# Mutating a nanobody against UreE

The target is the urease accessory protein UreE from Deinococcus roseus, possibly a single domain of it: MSTRLSGLKRSLLPQSAAEPVQTGPAAGLIRIDRLPEQTLQTLQTLQVVSLPMTCLDRHRVRRRLHTPDGLELGLALPTGTVLHPGMLLHLTPEKAYPIEAAPEEVLCIFPSSMEEALKVAHAIGNLHRDVQINGMQLCILHEPTMELALNRLGVHFERSTRAFLGKPAWEH

The starting binder is a 113-residue nanobody: DVQLVESGGGLVQPGGSLRLSCAASESIFEGYPMAWYRQGPGEQRELVAVIYDDGKTLYADSVKGRFTISRDNAKNMVYLLMSNLRPEDTAVYYCNRVGYDPWGQGTQVTVSS

Co-folded model of the target and the binder:
């Protein structure tokens, strides 16, 4: 299965005409400007085709995306919409397309005390980074500047690839 | 590798109440809609209730007004409060993320006839 084609070499032809920009709606481009209504019946009976999205992808609600089963979706949701795992992005008579959190690079932080956990959370908040909190464990998206900050704090952390469900401070 | 443990089932008289609990791996619940399903004798597993991370809920018509789903993301728990139980509510109850395998062992609820 090839989703990428190598570049095609074109021969120079004396008779080549300028090609118009292709401007029609692509057959199969499906506009998503509202989320479908969900019922228990639709969730029970349809084939699920999950749409993996990173944390950043779940904020980009005006873009194209391709589904694993070959559809092309044109997202045109209202500005400020945030997608969450489990939301249905699209629904057909046979299939449901829920969003799934895709794995991405994170820093998982393991404070040794409640005091250390509070200091780390305060530092992350001051840097305006989204944080995922589970008990005393914290996770943030991987960035070299955040690695340096954590090293300066002296807290134990590990780099990992996993789903990131971090939230800004005002959503905790 | 999600592990789901349902508990709280038992034998109850018609009209009685039970509270089911579901524990799961901590990284799996947060952010996702969670659900309770049930499977009666000789029946297919059916979706009973869904709760989203933002607190929105959906219920099957057969349980609406009698069952309440709730979640505690800090504890990685999902609950089902069942009230005014009827014999037709007899089933094995399972929790899961909507649309995912595998399943836990479930918890048996038996409403005496």
């Amino acid at each position: 299965m090839s989703t990428r084609l190598s570049g095609l070499k074109r021969s120079l032809l004396p008779q080549s005409a300028a090609e118009p920009v292709q401007t029609g709606p692509a057959a199969g481009l499906i506009r998503i400007d509202r989320l479908p209504e969900q019922t228990l019946q639709t969730l029970q009976t349809l084939q699920v085709v999950s749409l993996p999205m990173t944390c950043l992808d779940r904020h980009r609600v005006r873009r194209r995306l391709h589904t694993p089963d070959g559809l092309e979706l044109g997202l045109a949701l209202p500005t400020g919409t945030v997608l969450h795992p489990g939301m249905l992005l699209h629904l057909t008579p046979e299939k449901a397309y829920p969003i799934e959190a895709a794995p991405e690079e994170v820093l998982c932080i393991f404070p040794s005390s409640m005091e250390e956990a509070l200091k780390v959370a305060h530092a992350i908040g001051n840097l305006h980074r989204d944080v995922q909190i589970n008990g005393m464990q914290l996770c943030i998206l991987h960035e070299p500047t955040m690695e340096l900050a954590l090293n300066r704090l002296g807290v134990h952390f590990e780099r990992s690839t996993r789903a990131f469900l971090g939230k800004p401070a005002w959503e905790h | 590798d999600v592990q789901l443990v349902e508990s709280g089932g038992g034998l109850v008289q018609p009209g009685g109440s039970l509270r089911l609990s579901c524990a799961a791996s901590e990284s799996i619940f947060e952010g996702y809609p969670m659900a309770w399903y049930r499977q009666g004798p000789g029946e297919q597993r059916e979706l009973v209730a869904v709760i989203y991370d933002d607190g929105k809920t959906l219920y099957a018509d057969s349980v609406k007004g009698r069952f309440t789903i709730s979640r505690d993301n800090a504890k990685n728990m999902v609950y089902l409060l069942m009230s005014n139980l009827r014999p037709e509510d007899t089933a094995v109850y399972y929790c899961n993320r909507v649309g995912y395998d595998p399943w836990g062992q479930g918890t048996q609820v038996t409403v005496s006839s």

The site spans a helix, nearby loops and a strand of UreE. The nanobody's framework and CDR2 lie against target Gln38, Leu40, Leu43 and Gln44, while CDR1 meets target Pro85, Gly86, Ala101 and Leu165. Numbering runs sequentially along each chain, without an antibody scheme.

Each step mutates the best design so far, the incumbent. All structures and changes in binding are computed, and none is confirmed by measurement.

Step 1. With Tyr59Asn and Tyr100Asp, the binder's predicted hold on UreE loosens. Both tyrosines make only glancing contact beforehand, Tyr59 with target Leu40 and Tyr100 with target Ser50 and Glu100. The variant cannot be placed reliably. An aspartate might be repelled by that glutamate, but either mutation could be responsible.

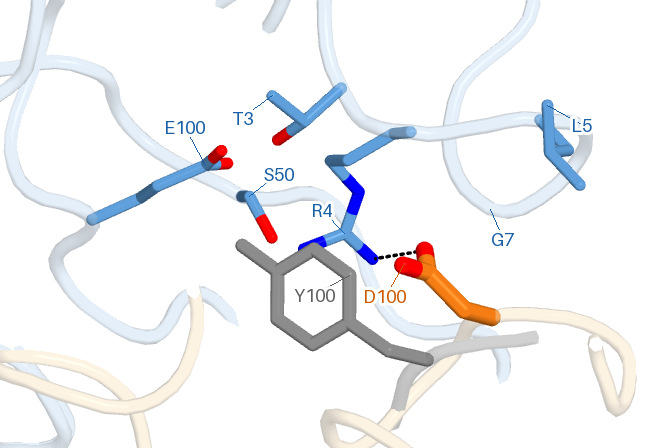
Tyr100Asp near target Ser50 and Glu100, with the old side chain gray, the new one orange and target residues blue. The close-ups each come from a single predicted structure, whose polar contacts are dashed; the text follows the consensus of the predictions, so the two can differ.

Step 2. If Tyr59His goes ahead, the incumbent is predicted to be roughly matched as a binder. Either ring at this CDR2 position just brushes target Leu40. The pose shifts, and binder Arg45 loses its backbone hydrogen bond to target Gln44. The starting design stays.

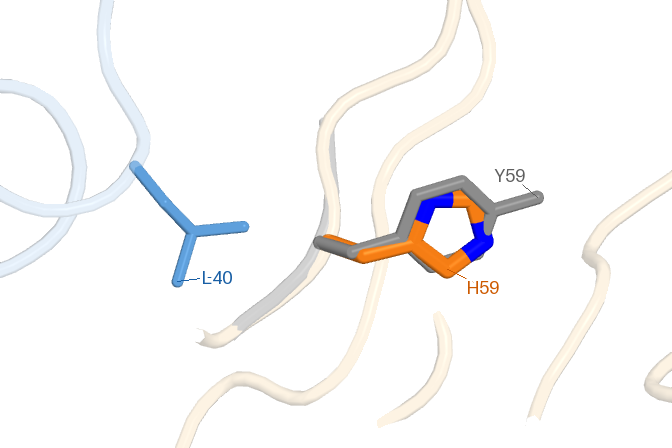
Tyr59His beside target Leu40, with the old binder laid onto the new pose.

Step 3. Glu26Gln, applied to CDR1, yields a tighter predicted binder and is kept. The glutamate has no steady partner, and the glutamine only grazes target Asn134 and Arg162. Elsewhere, salt bridges form from binder Glu30 to target Arg162 and from binder Arg97 to target Glu100, while binder Val50 comes off target Leu40. The benefit may be indirect, with the removal of one charge letting others pair up.

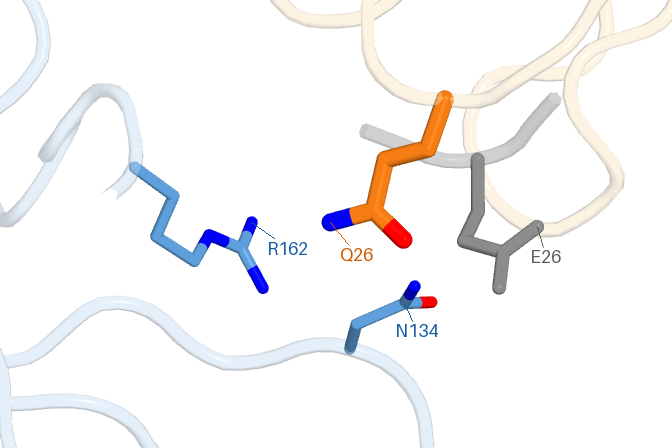
Glu26Gln with target Asn134 and Arg162.

Step 4. With Leu58His and Tyr59Phe, the modelled grip weakens sharply. In the incumbent, Leu58 rests on target Thr39 and Tyr59 skims target Leu40. No dependable pose emerges for the variant. A polar histidine may replace leucine's packing poorly, though the loss of the tyrosine hydroxyl is not tested separately.

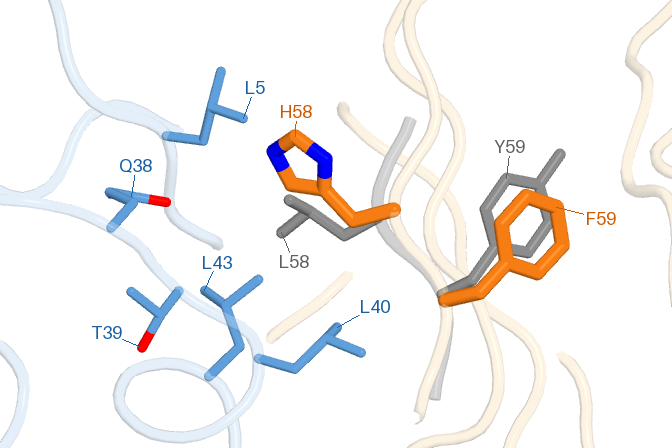
Leu58His and Tyr59Phe near target Gln38, Thr39, Leu40 and Leu43.

Step 5. If Pro33Trp is made, the incumbent is expected to remain much the better binder. CDR1's Pro33 sits against target Gly86, where the lack of a side chain allows a close approach. The variant's placement is uncertain, but tryptophan plausibly needs too much room, and it gives up proline's backbone restraint.

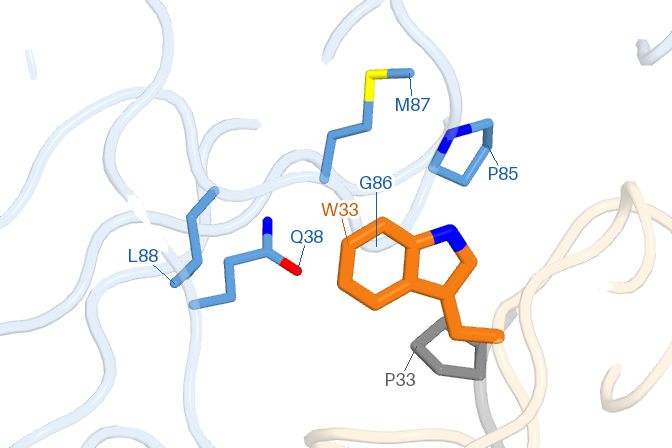
Pro33Trp beside target Pro85, Gly86, Met87 and Leu88.

Step 6. Gln26Asp and Val98Trp together yield a far looser predicted binder. Beforehand, Gln26 lies at the fringe of target Asn134 and Arg162, and CDR3's Val98 leans on target Leu43. Restoring a negative charge could undo step 3, or tryptophan could crowd the helix. Without a trustworthy pose, both remain guesses.

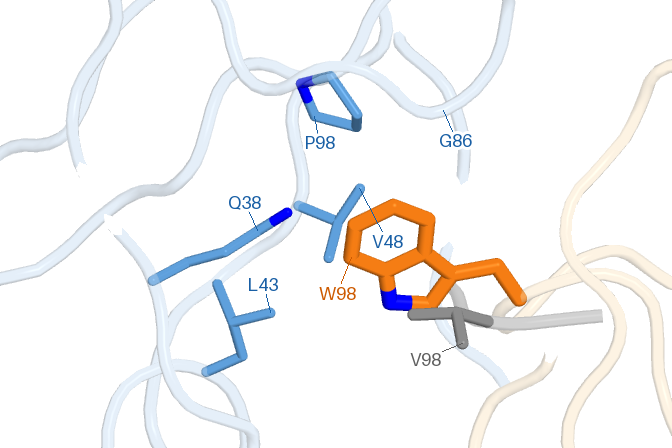
Val98Trp among target Leu43, Val48, Gly86 and Pro98.

Step 7. With Tyr32His and Tyr59His, the predicted hold tightens, and both join the incumbent. Binder His32 keeps the tyrosine's packing against target Pro85 and Glu100 and its hydrogen bond to the target's Ala101 backbone, and now nestles against that alanine too. Binder His59 still only brushes target Leu40. Tyr59His alone made little difference in step 2, which points toward position 32, although that was a different background.

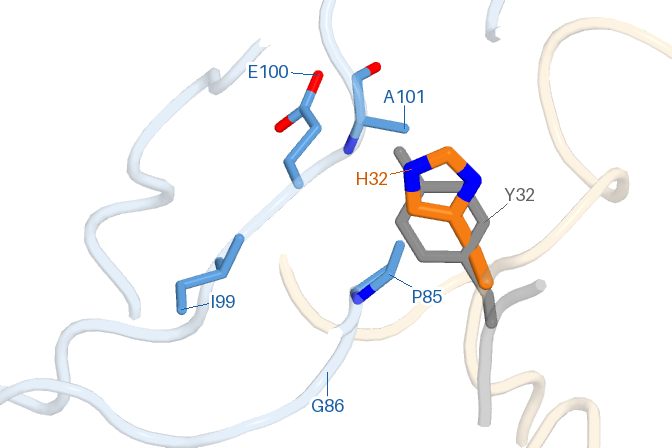
Tyr32His with target Pro85, Glu100 and Ala101.

Step 8. If Pro33Lys goes ahead, the incumbent is predicted to bind far better than the variant. The proline that meets target Gly86 gives way to a long, flexible, charged side chain, and no convincing pose results. Since lysine and tryptophan are so unalike, the shared problem may be losing proline's compactness or rigidity.

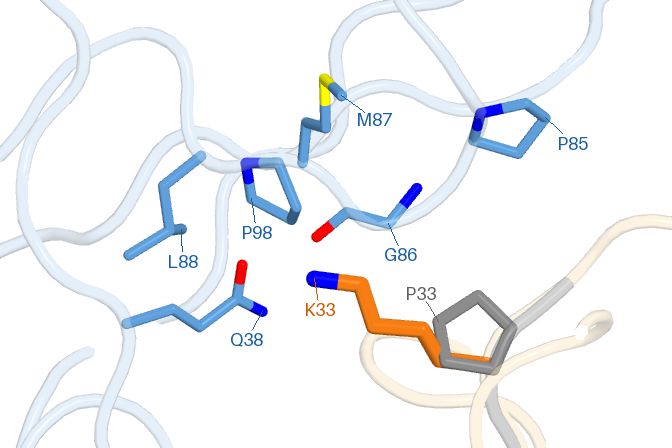
Pro33Lys near target Pro85, Gly86 and Leu88, with the variant laid onto the earlier pose.

Step 9. Leu58Phe and Val98Ile yield a looser binder in the prediction. Binder Leu58 fits against target Thr39 and Leu40, whereas phenylalanine manages only a faint touch on target Gln38. Binder position 98 grazes target Leu43 with either side chain. The lost CDR2 packing seems the likelier cause, as a flat ring may not fit where a branched chain does.

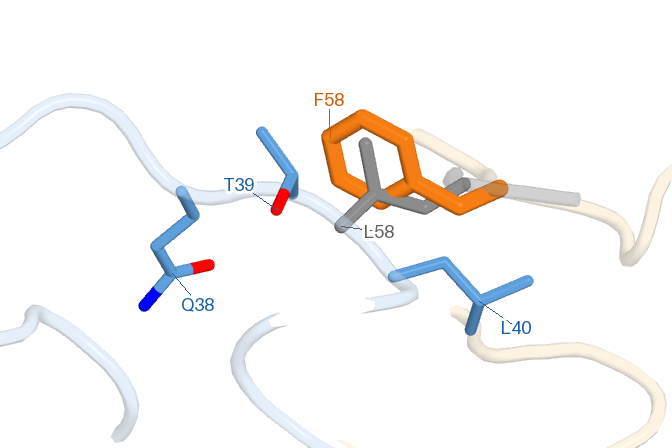
Leu58Phe with target Gln38, Thr39 and Leu40.

Step 10. With Gly99Phe, the computed hold tightens, giving a new incumbent. This CDR3 glycine scarcely reaches target Val48 and Ser50, but phenylalanine settles among target Leu43, Val48, Leu88, Ala96 and Pro98. Covering that nonpolar patch probably explains the gain. Binder Val50 and Val98 also take over from binder Leu47 on target Leu43, while binder His32 stops packing against target Glu100.

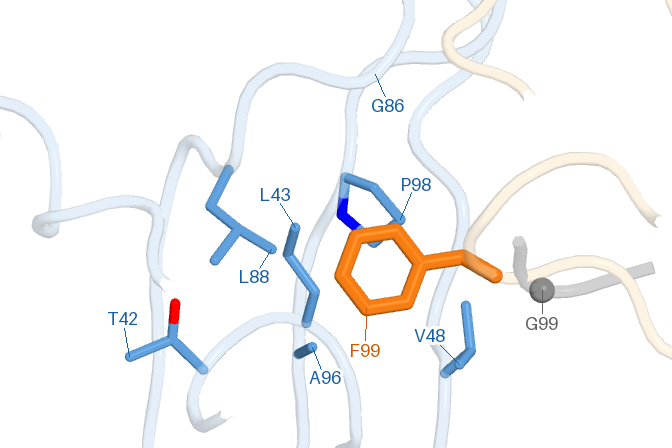
Gly99Phe among target Leu43, Val48, Leu88, Ala96 and Pro98.

Step 11. If Pro33Phe and Arg97Tyr are made, the incumbent stays far ahead in predicted binding. The pair removes both the proline on target Gly86 and the arginine that forms a salt bridge with target Glu100, a charge pairing tyrosine cannot supply. The variant has no reliable pose, and the two costs cannot be separated.

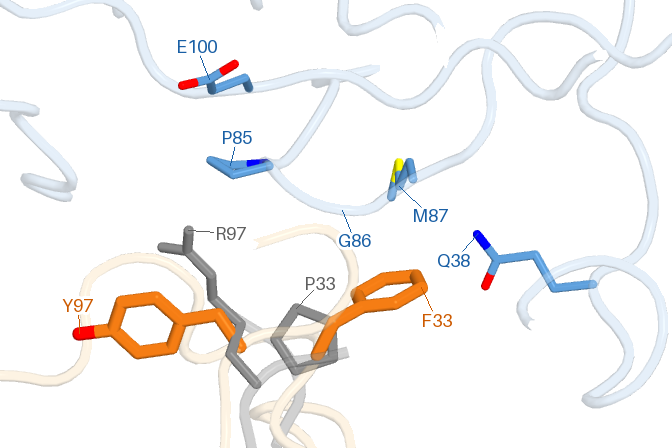
Pro33Phe and Arg97Tyr near target Pro85, Gly86 and Glu100.

Step 12. Tyr52Ile and Leu58Val, applied to CDR2, yield a much weaker modelled binder. Binder Tyr52's hydrogen bond to target Gln38 disappears, as does Leu58's packing against target Thr39 and Leu40. In a shifted pose, the isoleucine skims target Leu12 and the valine meets target Leu8. The original pair may help keep CDR2 aligned with the start of the helix.

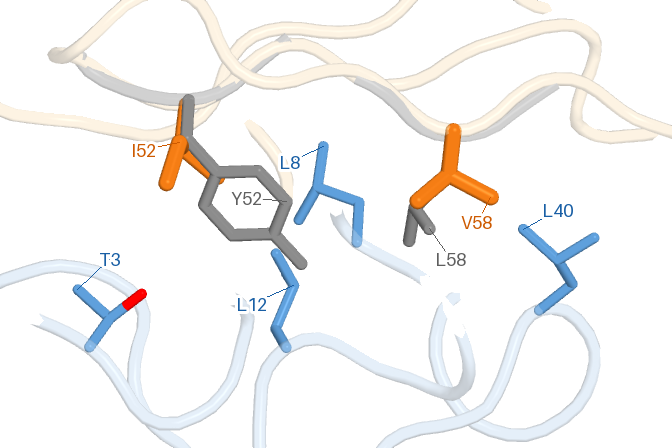
Tyr52Ile and Leu58Val with target Leu8, Leu12 and Leu40, the old binder laid onto the new pose.

Step 13. With Val50Leu and Phe99Trp, the predicted hold loosens greatly. Tryptophan reaches most of the phenylalanine's patch but misses target Ala96. Binder Leu50 trades valine's packing against target Leu43 for light touches there and on target Leu40. The pose moves, pulling binder Leu58 off target Thr39 and binder Val98 off target Leu43. Extra bulk at either position may unseat the neighbors.

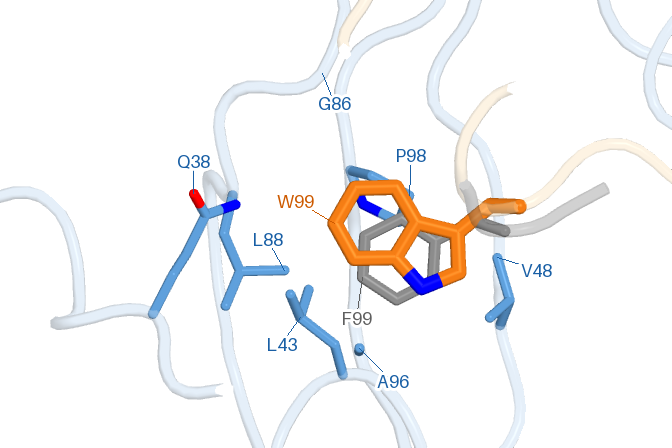
Phe99Trp among target Leu43, Val48, Leu88, Ala96 and Pro98.

Step 14. If Phe99Val goes ahead, the incumbent is expected to be by far the stronger binder. Valine retains target Val48 and Pro98 but loses target Leu43, Leu88 and Ala96. Binder Leu47 returns to target Leu43 without making up the difference. This lone mutation suggests that a nonpolar side chain must also be large enough to span the patch.

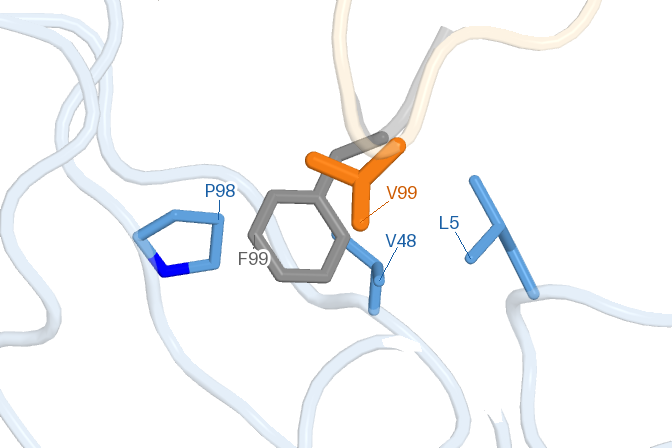
Phe99Val with target Val48 and Pro98, the old binder laid onto the new pose.

Step 15. His32Phe and Leu58Val yield a far looser computed binder. Either ring at binder position 32 lies on target Pro85, so the contacts reveal little there. The shorter Val58 keeps target Leu40 but loses target Thr39, and binder Leu47 replaces binder Val98 on target Leu43. Thinner CDR2 packing may contribute, though neither mutation is isolated.

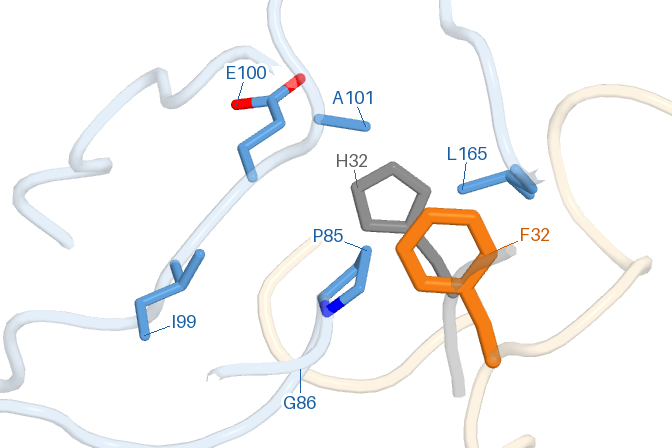
His32Phe near target Pro85, Gly86 and Ala101.

Step 16. With Glu30Asp and His32Tyr, the predicted hold tightens, and both are carried forward. Binder His32 by now packs only against target Pro85. Tyrosine adds target Gly86 and recovers the hydrogen bond to the target's Ala101 backbone. Binder Asp30 keeps a hydrogen bond to target Gln132 and packing against target Leu165, but loses the salt bridge to target Arg162. Binder Leu47 also regains target Leu43. The added contacts may outweigh the lost bridge, but the credit belongs to the pair.

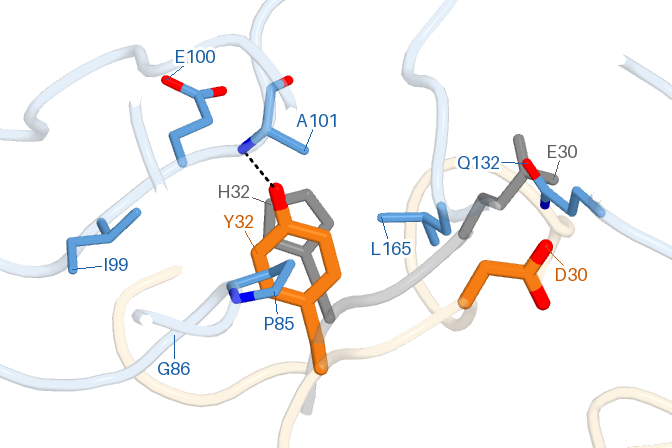
Glu30Asp and His32Tyr with target Pro85, Gly86, Ala101, Gln132 and Leu165.

Step 17. If Tyr32Arg is made, the incumbent remains the better predicted binder. Arginine stays on target Pro85 and forms a salt bridge with target Glu100, while binder Arg45 regains its backbone hydrogen bond to target Gln44. However, the contact with target Gly86 and the hydrogen bond to target Ala101 vanish. Tyrosine's fit appears to be worth more here than an added charge pair.

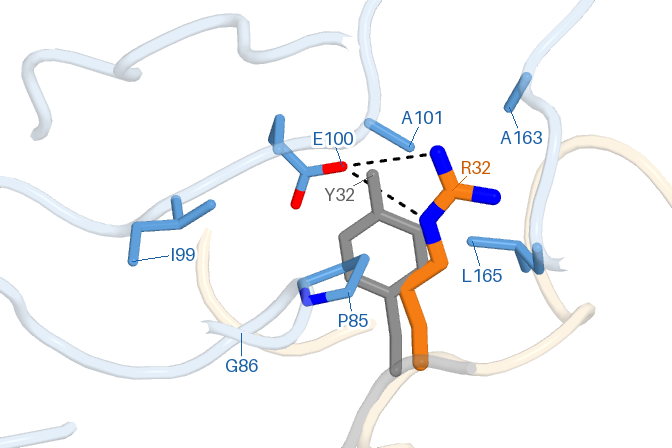
Tyr32Arg near target Pro85, Gly86, Glu100 and Ala101.

The best design overall comes from step 16: DVQLVESGGGLVQPGGSLRLSCAASQSIFDGYPMAWYRQGPGEQRELVAVIYDDGKTLHADSVKGRFTISRDNAKNMVYLLMSNLRPEDTAVYYCNRVFYDPWGQGTQVTVSS

It carries Glu26Gln, Glu30Asp, Tyr59His and Gly99Phe, with position 32 back at tyrosine. It is predicted to bind far better than the start, and its interface is modelled with confidence.

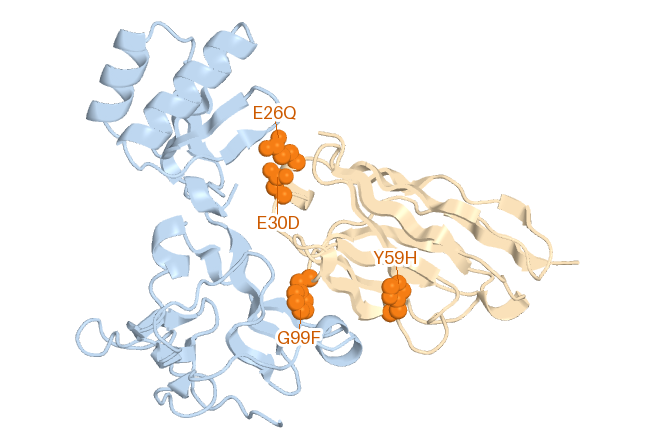
The final complex, with UreE pale blue, the nanobody pale orange and side chains that differ from the start as orange spheres.

So what does UreE want from a binder? The predictions most clearly favor phenylalanine at binder position 99, covering target Leu43, Val48, Leu88, Ala96 and Pro98. Glycine and valine appear too small, and tryptophan fares badly in its one paired test. Binder Leu47, Val50, Leu58 and Val98 supply aliphatic packing along the target stretch from Thr39 to Gln44, and binder Tyr52 hydrogen-bonds to target Gln38.

In CDR1, the predictions favor neutral glutamine at 26, proline at 33 against target Gly86, and a hydrogen-bonding ring at 32 that can reach the target's Ala101 backbone. Histidine and tyrosine each appear there in an improved pair. An acidic residue at binder position 30 engages target Gln132 and Leu165.

They disfavor replacing binder Pro33 with anything bulky, or trading binder Tyr32 for arginine to gain a salt bridge. Every variant that replaces binder Leu58 also falls behind, though always alongside a second mutation. Overall, the predictions favor well-sized nonpolar side chains, supported by hydrogen bonds around them.